The target is HypA from Gemmatimonadota, a nickel metallochaperone involved in hydrogenase maturation. Its site combines an exposed strand edge with a neighbouring helical face, and the binder is a 70-residue minibinder.

Target sequence: MHEMSLALEVCRIAKRHVSREQLEQIVEVGIEVGDQSGVEPDSLEFWLESMLTTPPFKQGRPVITRVRGDVLRVSYLEVDDGRPDD

Starting binder: SNVVPVRLPNGNTRLYLEPAPGERAGDGEPATVALRARRESPEAFLRSVQGELEEFLQNPDFRRLYEAAQ

A model of the two together, with the target as the first chain:
């Protein structure tokens, strides 16, 4: 439940930083998890894998980076804006 | 927080979420929303994200995972 609530907060952060249409374009969410945060990274990853593929999201994946300290933050959102490579 | 967009070679855009000047804790450590929210009571924090949970629970596959984890 603790990591599920944190995953919900991550999803809320995403909703605040992109448009609702862009939520379906999110392909990656970067999260930094510190070794003093009290957060189990595998549990947080489990919930984010489910949430980022559930509406209003579609195709997102969490990318968790272990860092030192009491750190827990969303570091980036990555979107596929649909433009083809040249 | 500030958003710093970077266009990647694969055509994706990565939006780095950097702390704005007013978001720092005062000793140079970045303030993060997730870290600050975890310092509230667990009940108050869960209430604050209940709307997000209810939206996900409308999906039967997610609801199955949620119920299995209870």
């Amino acid at each position: 439940m603790h990591e599920m609530s944190l995953a919900l907060e991550v999803c809320r952060i995403a909703k605040r930083h992109v448009s609702r249409e862009q939520l379906e374009q999110i392909v990656e969410v970067g999260i930094e998890v510190g070794d003093q945060s009290g957060v189990e990274p595998d549990s947080l990853e489990f919930w984010l894998e489910s949430m980022l593929t559930t509406p209003p999201f579609k195709q997102g994946r969490p990318v968790i980076t272990r860092v030192r300290g009491d750190v827990l933050r969303v570091s980036y959102l990555e979107v596929d804006d649909g433009r083809p490579d040249d | 927080s500030n958003v710093v967009p970077v266009r990647l070679p694969n055509g994706n855009t990565r939006l780095y979420l950097e702390p704005a000047p007013g978001e720092r804790a005062g000793d140079g450590e970045p303030a993060t929303v997730a870290l600050r929210a975890r310092r509230e009571s667990p009940e108050a924090f869960l209430r604050s994200v209940q709307g997000e949970l209810e939206e996900f629970l409308q999906n039967p596959d997610f609801r199955r995972l949620y119920e299995a984890a209870q």

Every structure and outcome here is computed, with nothing measured in a laboratory.

At the start, binder T13, L15 and L17 pair their backbones with target V79, L77 and S75. The binder's first helix lies near target L72, while its second and third cover the helical face around target L8, W47 and M51. Each design is made from the current lead, initially the starting binder.

True or false: A to R at position 69 strengthens binding? False; predicted binding is essentially unchanged. Alanine rests against target W47, and arginine also reaches F46, but the wider contact brings no evident gain. The swap is dropped.

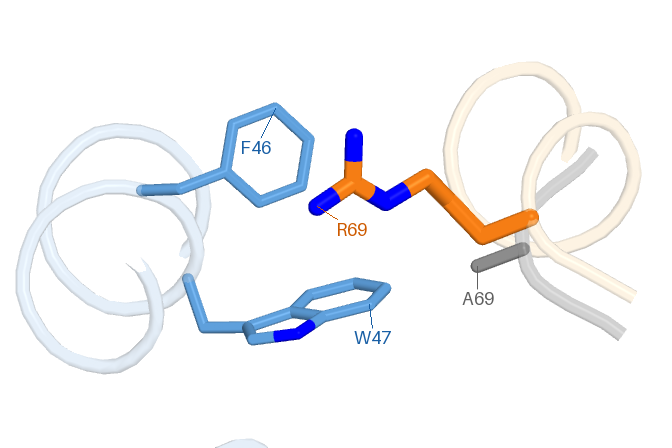
A to R at position 69, with the old side chain gray, the new one orange, and target F46 and W47 blue. Here and below, any dashes link polar atoms that lie close in one sampled model; only those that persist from model to model count as bonds in the text.

Is R to T at position 7 deleterious? No, it is predicted to be neutral, and the lead stays. Threonine gives up a salt bridge to target D81 but also escapes the like charge of target R83, so the effects may cancel.

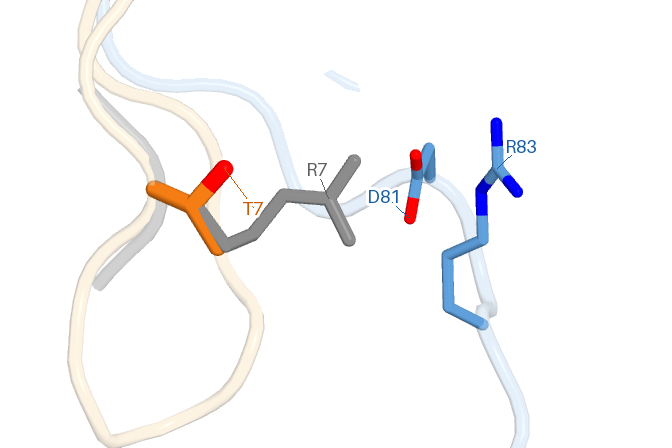
R to T at position 7, with target D81 and R83.

Would you expect L to I at position 15 to help the binder engage? No, modelled engagement seems unaffected, and leucine stays. Both residues hydrogen-bond to target L77 through the backbone, which either side chain allows.

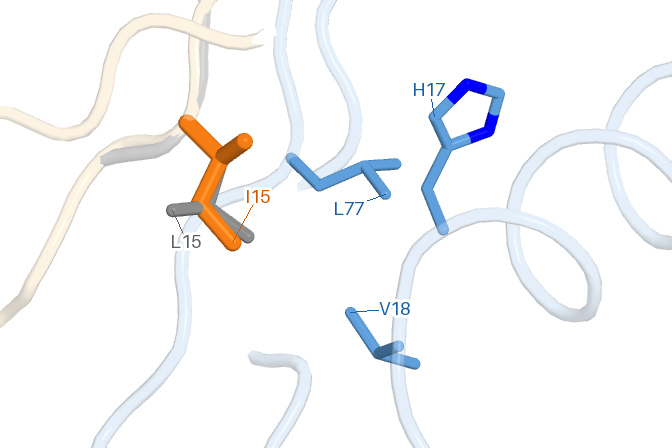
L to I at position 15, with target H17, V18 and L77.

Do D to E at position 27 and A to S at position 34 make the association less stable? No, predicted stability is about the same. Neither acid at loop position 27 holds a target contact, while serine loosens alanine's contact with target L72. Neither swap is kept.

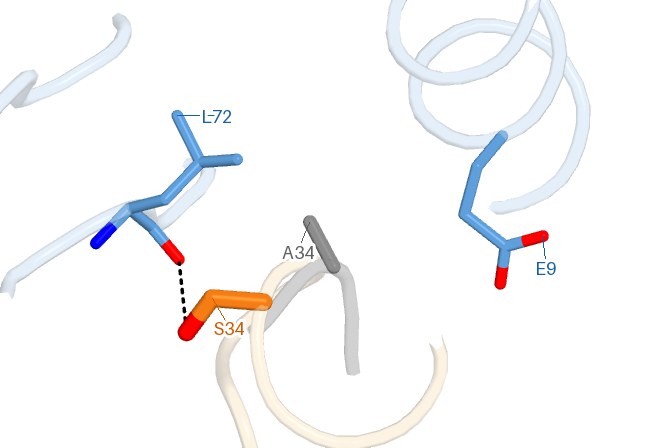
A to S at position 34, with target E9 and L72.

Is there any benefit from L to K at position 8 with Y to F at position 16? Neither benefit nor harm is predicted, so the lead stands. Lysine keeps leucine's contact with target E78 and adds a salt bridge. Phenylalanine lies against target Y76 as tyrosine does, suggesting the hydroxyl is dispensable.

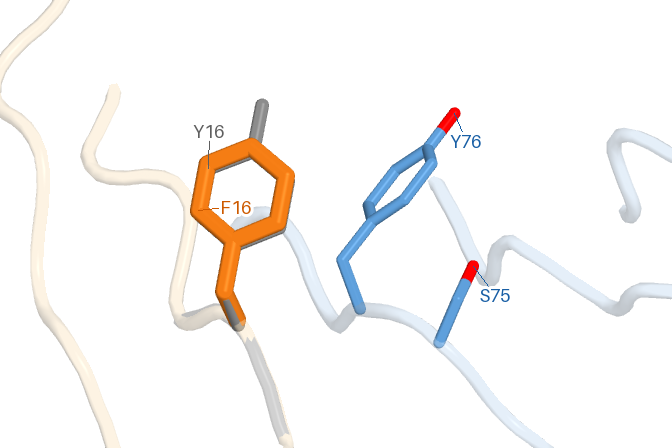
Y to F at position 16, with target S75 and Y76.

True or false: G to R at position 11 strengthens binding? False; computed binding hardly moves, and glycine stays. Glycine grazes target D81, whereas arginine lies against target R83, an unpromising partner for another positive charge. Binder E52 also loses its salt bridge to target R12.

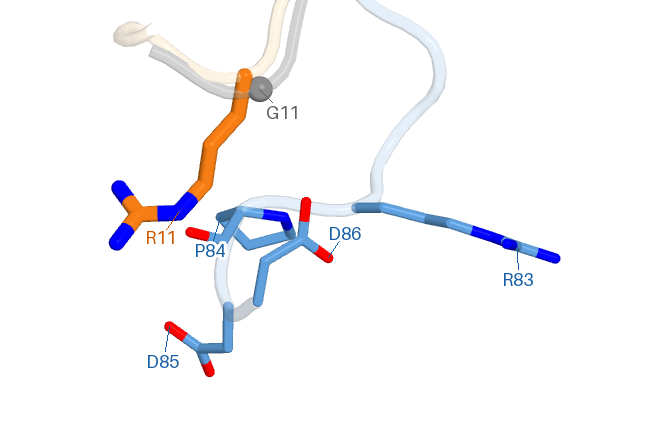
G to R at position 11, with target R83, P84, D85 and D86.

Are A to F at position 34 and E to W at position 52 deleterious? Yes, predicted binding weakens, and both are dropped. Phenylalanine reaches beyond target L72 to residues including V10 and I13. Tryptophan trades the salt bridge with target R12 for packing that extends to K15, P56 and F57. Meanwhile, binder R7 and E55 lose their salt bridges to target D81 and K15. The added bulk may disturb the wider fit, though neither swap can be singled out.

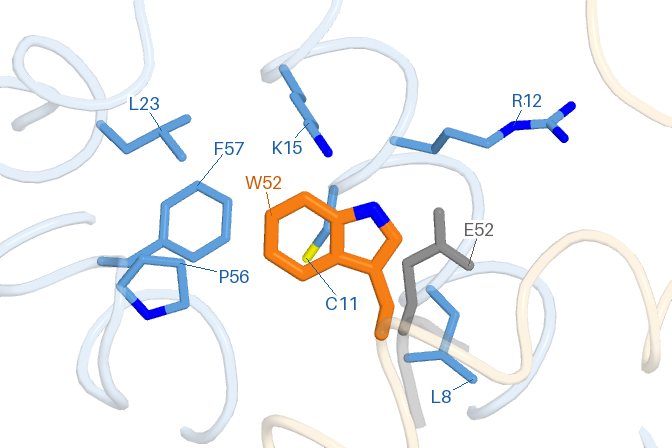
E to W at position 52, with target residues including R12, K15, P56 and F57.

Would you expect A to K at position 34 to help? No, predicted engagement is much the same, and alanine stays. Where alanine sits against target L72, lysine only brushes it and E9, forming no salt bridge. Binder L17 also loses a hydrogen bond to target R73.

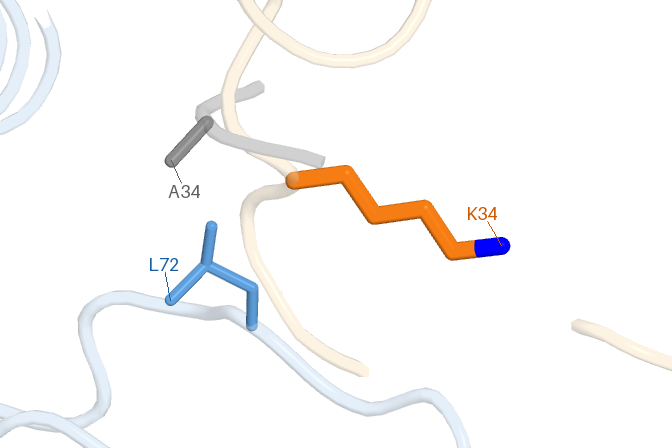
A to K at position 34 near target L72, with the old binder laid onto the new pose.

Do L to I at position 35 and E to P at position 55 make the association less stable? Yes, it is predicted to be far less stable, and the lead stands. Leucine only skims target L72, while isoleucine bonds to its backbone and nestles among target L6, V10 and V74. Proline loses glutamate's salt bridge to target K15 and its packing against P56, and binder F45 and F56 lose contact with target E9 and C11, respectively. Lacking a backbone NH, proline may distort the second helix, but this design does not separate the swaps.

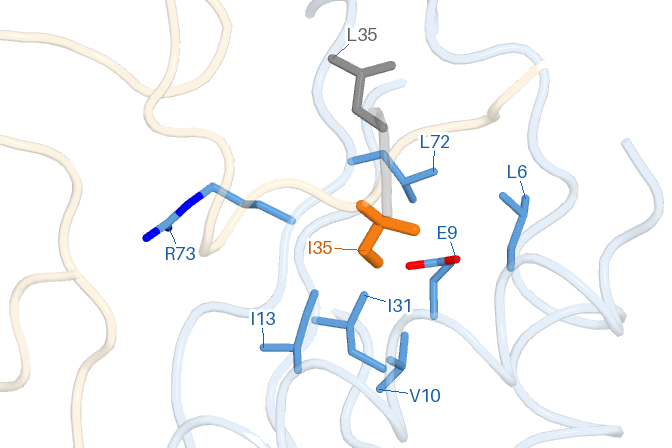
L to I at position 35 near target L6, V10, L72 and R73, with the old binder laid onto the new pose.

Is there any benefit from T to Y at position 32 with R to Y at position 39? None is predicted, nor any harm, and neither is kept. Tyrosine 32 loses threonine's hydrogen bond to the target L72 backbone, and position 39 has no lasting contact before or after. A new salt bridge from binder R36 to target D70 may compensate.

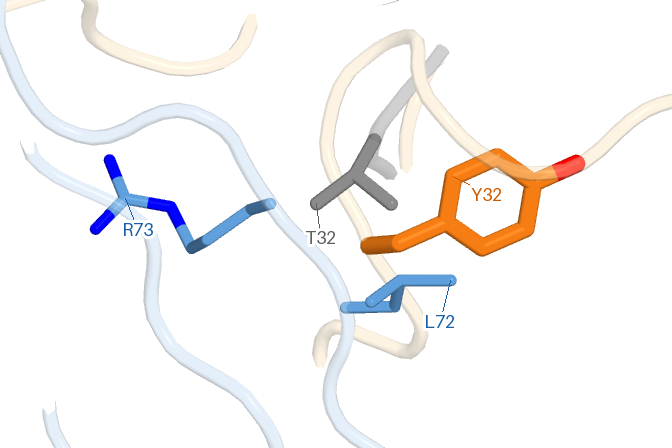
T to Y at position 32, with target L72 and R73.

True or false: V to I at position 3 with E to D at position 29 strengthens binding? True, predicted binding improves, and this design becomes the current lead. Isoleucine keeps valine's contact with target H17. Aspartate forms a salt bridge to target R73 that glutamate lacks. Nearby, binder A31 gains a backbone hydrogen bond with target V74, and binder L35 meets target S37 and V71. The shorter acid may help seat the first helix, although the credit belongs to the pair.

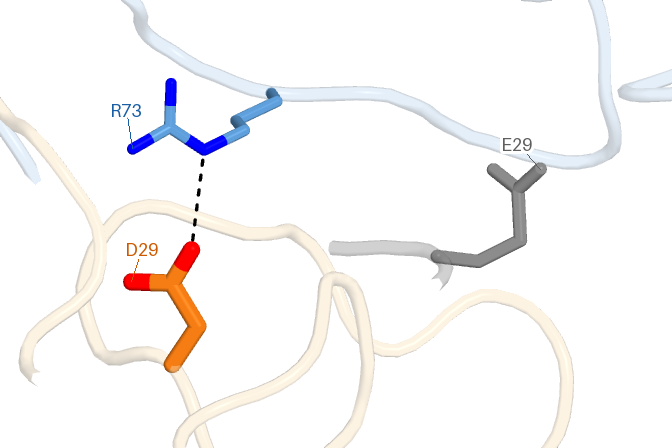
E to D at position 29 near target R73, with the old binder laid onto the new pose.

Are D to S at position 29 and F to S at position 62 deleterious? Yes, the predicted loss is large, and both are dropped. Serine 29 gives up the salt bridge to target R73. Phenylalanine 62 covers target W47, S50 and M51, whereas serine offers only a hydrogen bond to T54. Uncovering that largely hydrophobic patch is a plausible cost, though both swaps may contribute.

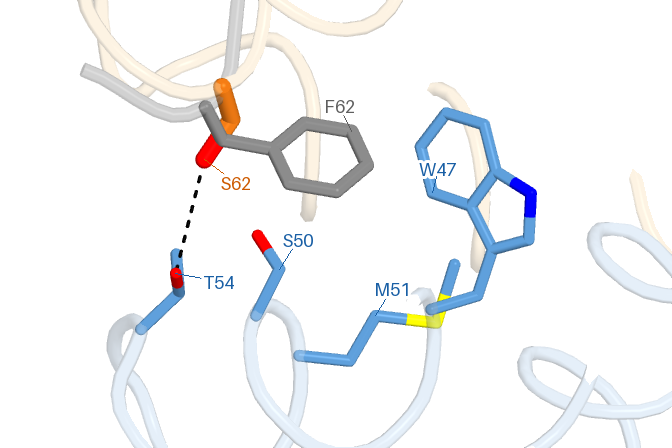
F to S at position 62, with target W47, S50, M51 and T54.

Would you expect R to S at position 14 with D to Q at position 29 to help? No, they are predicted to hinder engagement greatly, so the lead stays. Arginine forms salt bridges with target E28 and E78 and lies along Y76; serine is too short to do much here and carries no charge. Glutamine loses the link to target R73, so this design removes charge pairing in separate parts of the site.

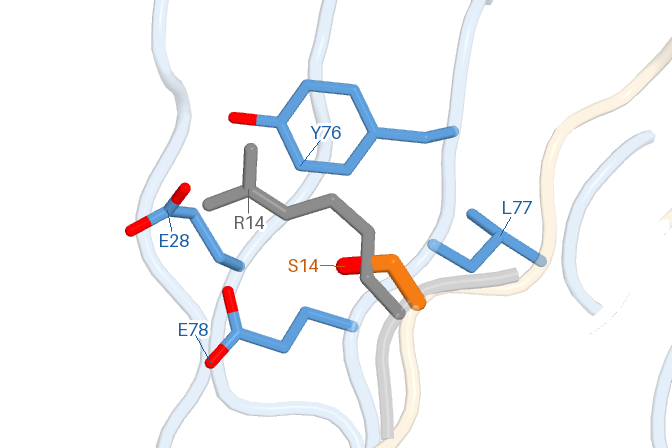
R to S at position 14, with target E28, Y76, L77 and E78.

Do T to S at position 13 and V to W at position 33 make the association less stable? Yes, modelled stability falls, and neither is kept. Serine preserves the backbone pairing with target V79. Valine touches target E9 and L72 and bonds to the L72 backbone, but tryptophan finds no lasting contact. Binder D29 and A31 also lose their links to target R73 and V74, suggesting that the large ring unseats this stretch, though it is not tested alone.

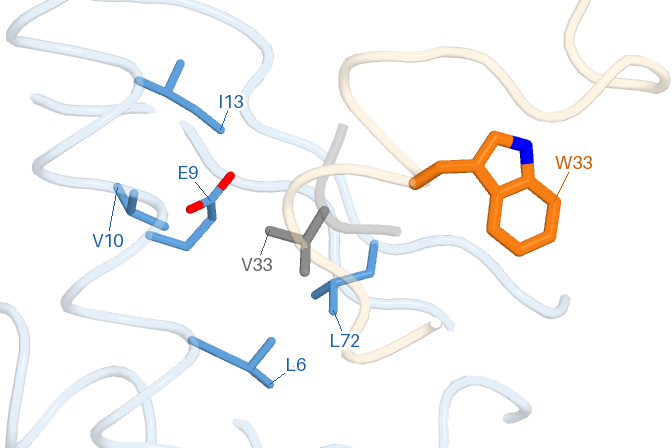
V to W at position 33, with target L6, E9, V10, I13 and L72.

Is there any benefit from R to F at position 38? Yes, a predicted benefit, and this design becomes the current lead. Arginine hydrogen-bonds to target S5 and touches L6; phenylalanine gives up that bond and settles against target H2 and L6. An uncharged ring probably suits this surface better. The first helix also adjusts: binder P30 meets target I13, and binder A31 exchanges its backbone bond with target V74 for packing against L72.

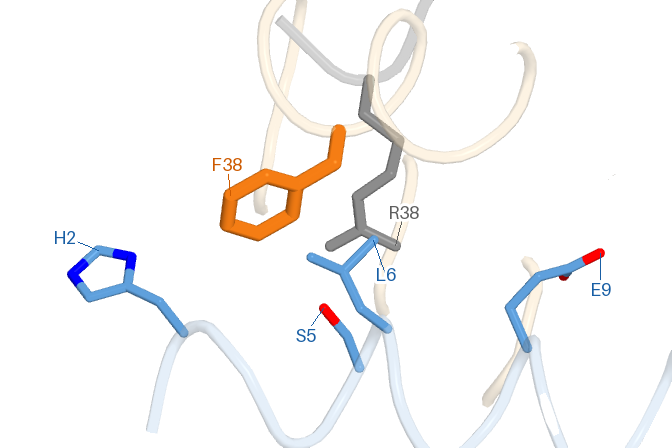
R to F at position 38, with target H2, S5, L6 and E9.

True or false: A to S at position 34 with N to D at position 59 strengthens binding? False; predicted binding is essentially unchanged, and the lead stands. Serine loses alanine's contact, now with target E9. Aspartate touches target T54 as asparagine does, with no partner for its charge.

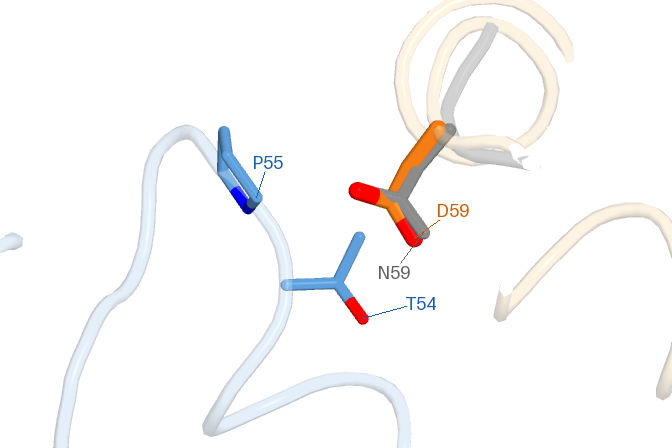
N to D at position 59, with target T54 and P55.

Are N to K at position 12 and Y to L at position 16 deleterious? No, the pair is computed to be neutral and is not kept. Lysine loses asparagine's hydrogen bond to target E78 but lies against V27, E78 and D80. Leucine retains little of tyrosine's contact with target Y76. The contacts do not explain why these losses cost so little.

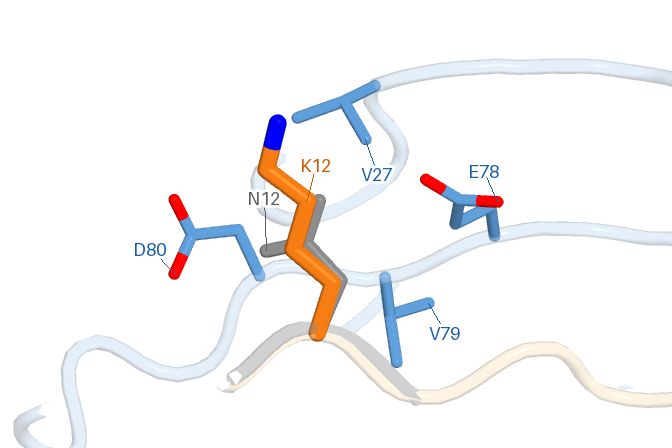
N to K at position 12, with target V27, E78, V79 and D80.

Would you expect R to E at position 39 to help? No, modelled engagement seems unaffected, and arginine stays. In the current lead it bonds to the target S37 backbone and pairs with D70, whereas glutamate puts a like charge beside that acid. Binder R36 picks up contacts with target D70, perhaps cushioning the reversal.

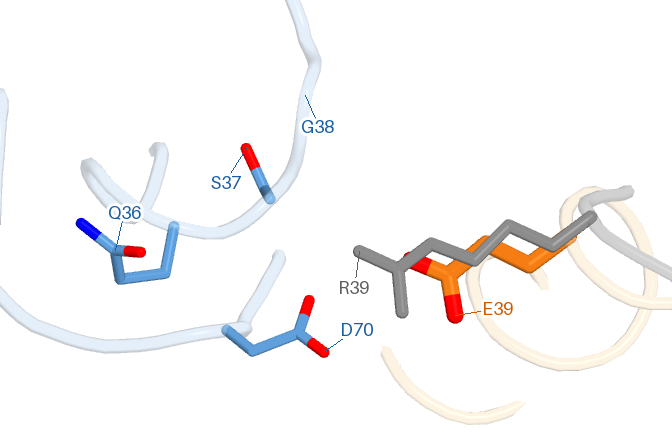
R to E at position 39, with target Q36, S37, G38 and D70.

Do N to W at position 10 and D to Q at position 29 make the association less stable? No, predicted stability is about the same, and the lead stands. Tryptophan hydrogen-bonds to target E78, which asparagine scarcely reaches. Glutamine loses the salt bridge to target R73, while binder A31 regains its backbone bond with target V74. This tolerance points toward the loss of binder R14 as the larger cost in the earlier glutamine design, although the lead and the partner swap both differ.

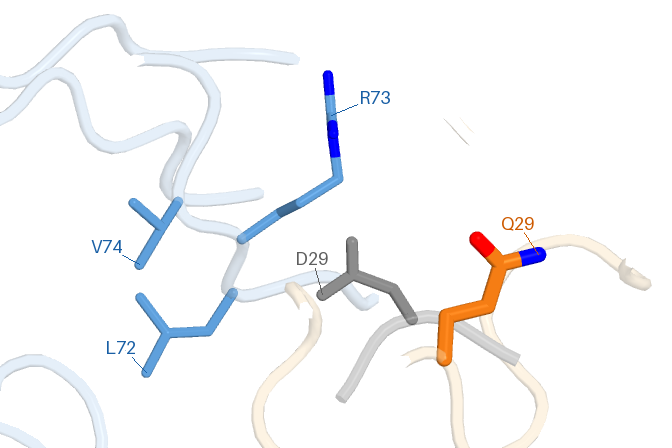
D to Q at position 29, with target L72, R73 and V74.

The best design overall carries V to I at position 3, E to D at position 29 and R to F at position 38. It is predicted to bind far better than the start, with a confidently modelled interface.

Final binder: SNIVPVRLPNGNTRLYLEPAPGERAGDGDPATVALRAFRESPEAFLRSVQGELEEFLQNPDFRRLYEAAQ

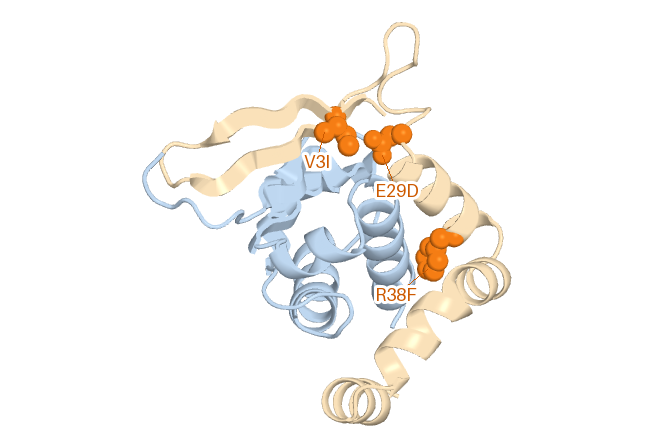
The final complex, with the target pale blue, the binder pale orange and the side chains that differ from the start as orange spheres.

What, then, does this target want? Along its strand edge, the predictions favor backbone pairing through binder positions 13, 15 and 17, with a long positive side chain at 14 to meet target E28 and E78. On its helical face, they favor an intact second helix with hydrophobic binder F45, V49, L53 and F56, an acid at 55 facing target K15, and an aromatic ring at 62 over target W47 and M51. Support for these comes from modelled contacts and paired swaps.

The clearest single preference is phenylalanine at binder position 38, against target H2 and L6. Isoleucine at 3 and aspartate at 29, beside target H17 and R73, are favored together, although that salt bridge appears replaceable. The predictions caution against designs with proline at 55, serine at 14 or 62, tryptophan at 33, or large rings at both 34 and 52. They favor side chains that fit while preserving the surrounding interface, since added contacts alone often bring no gain.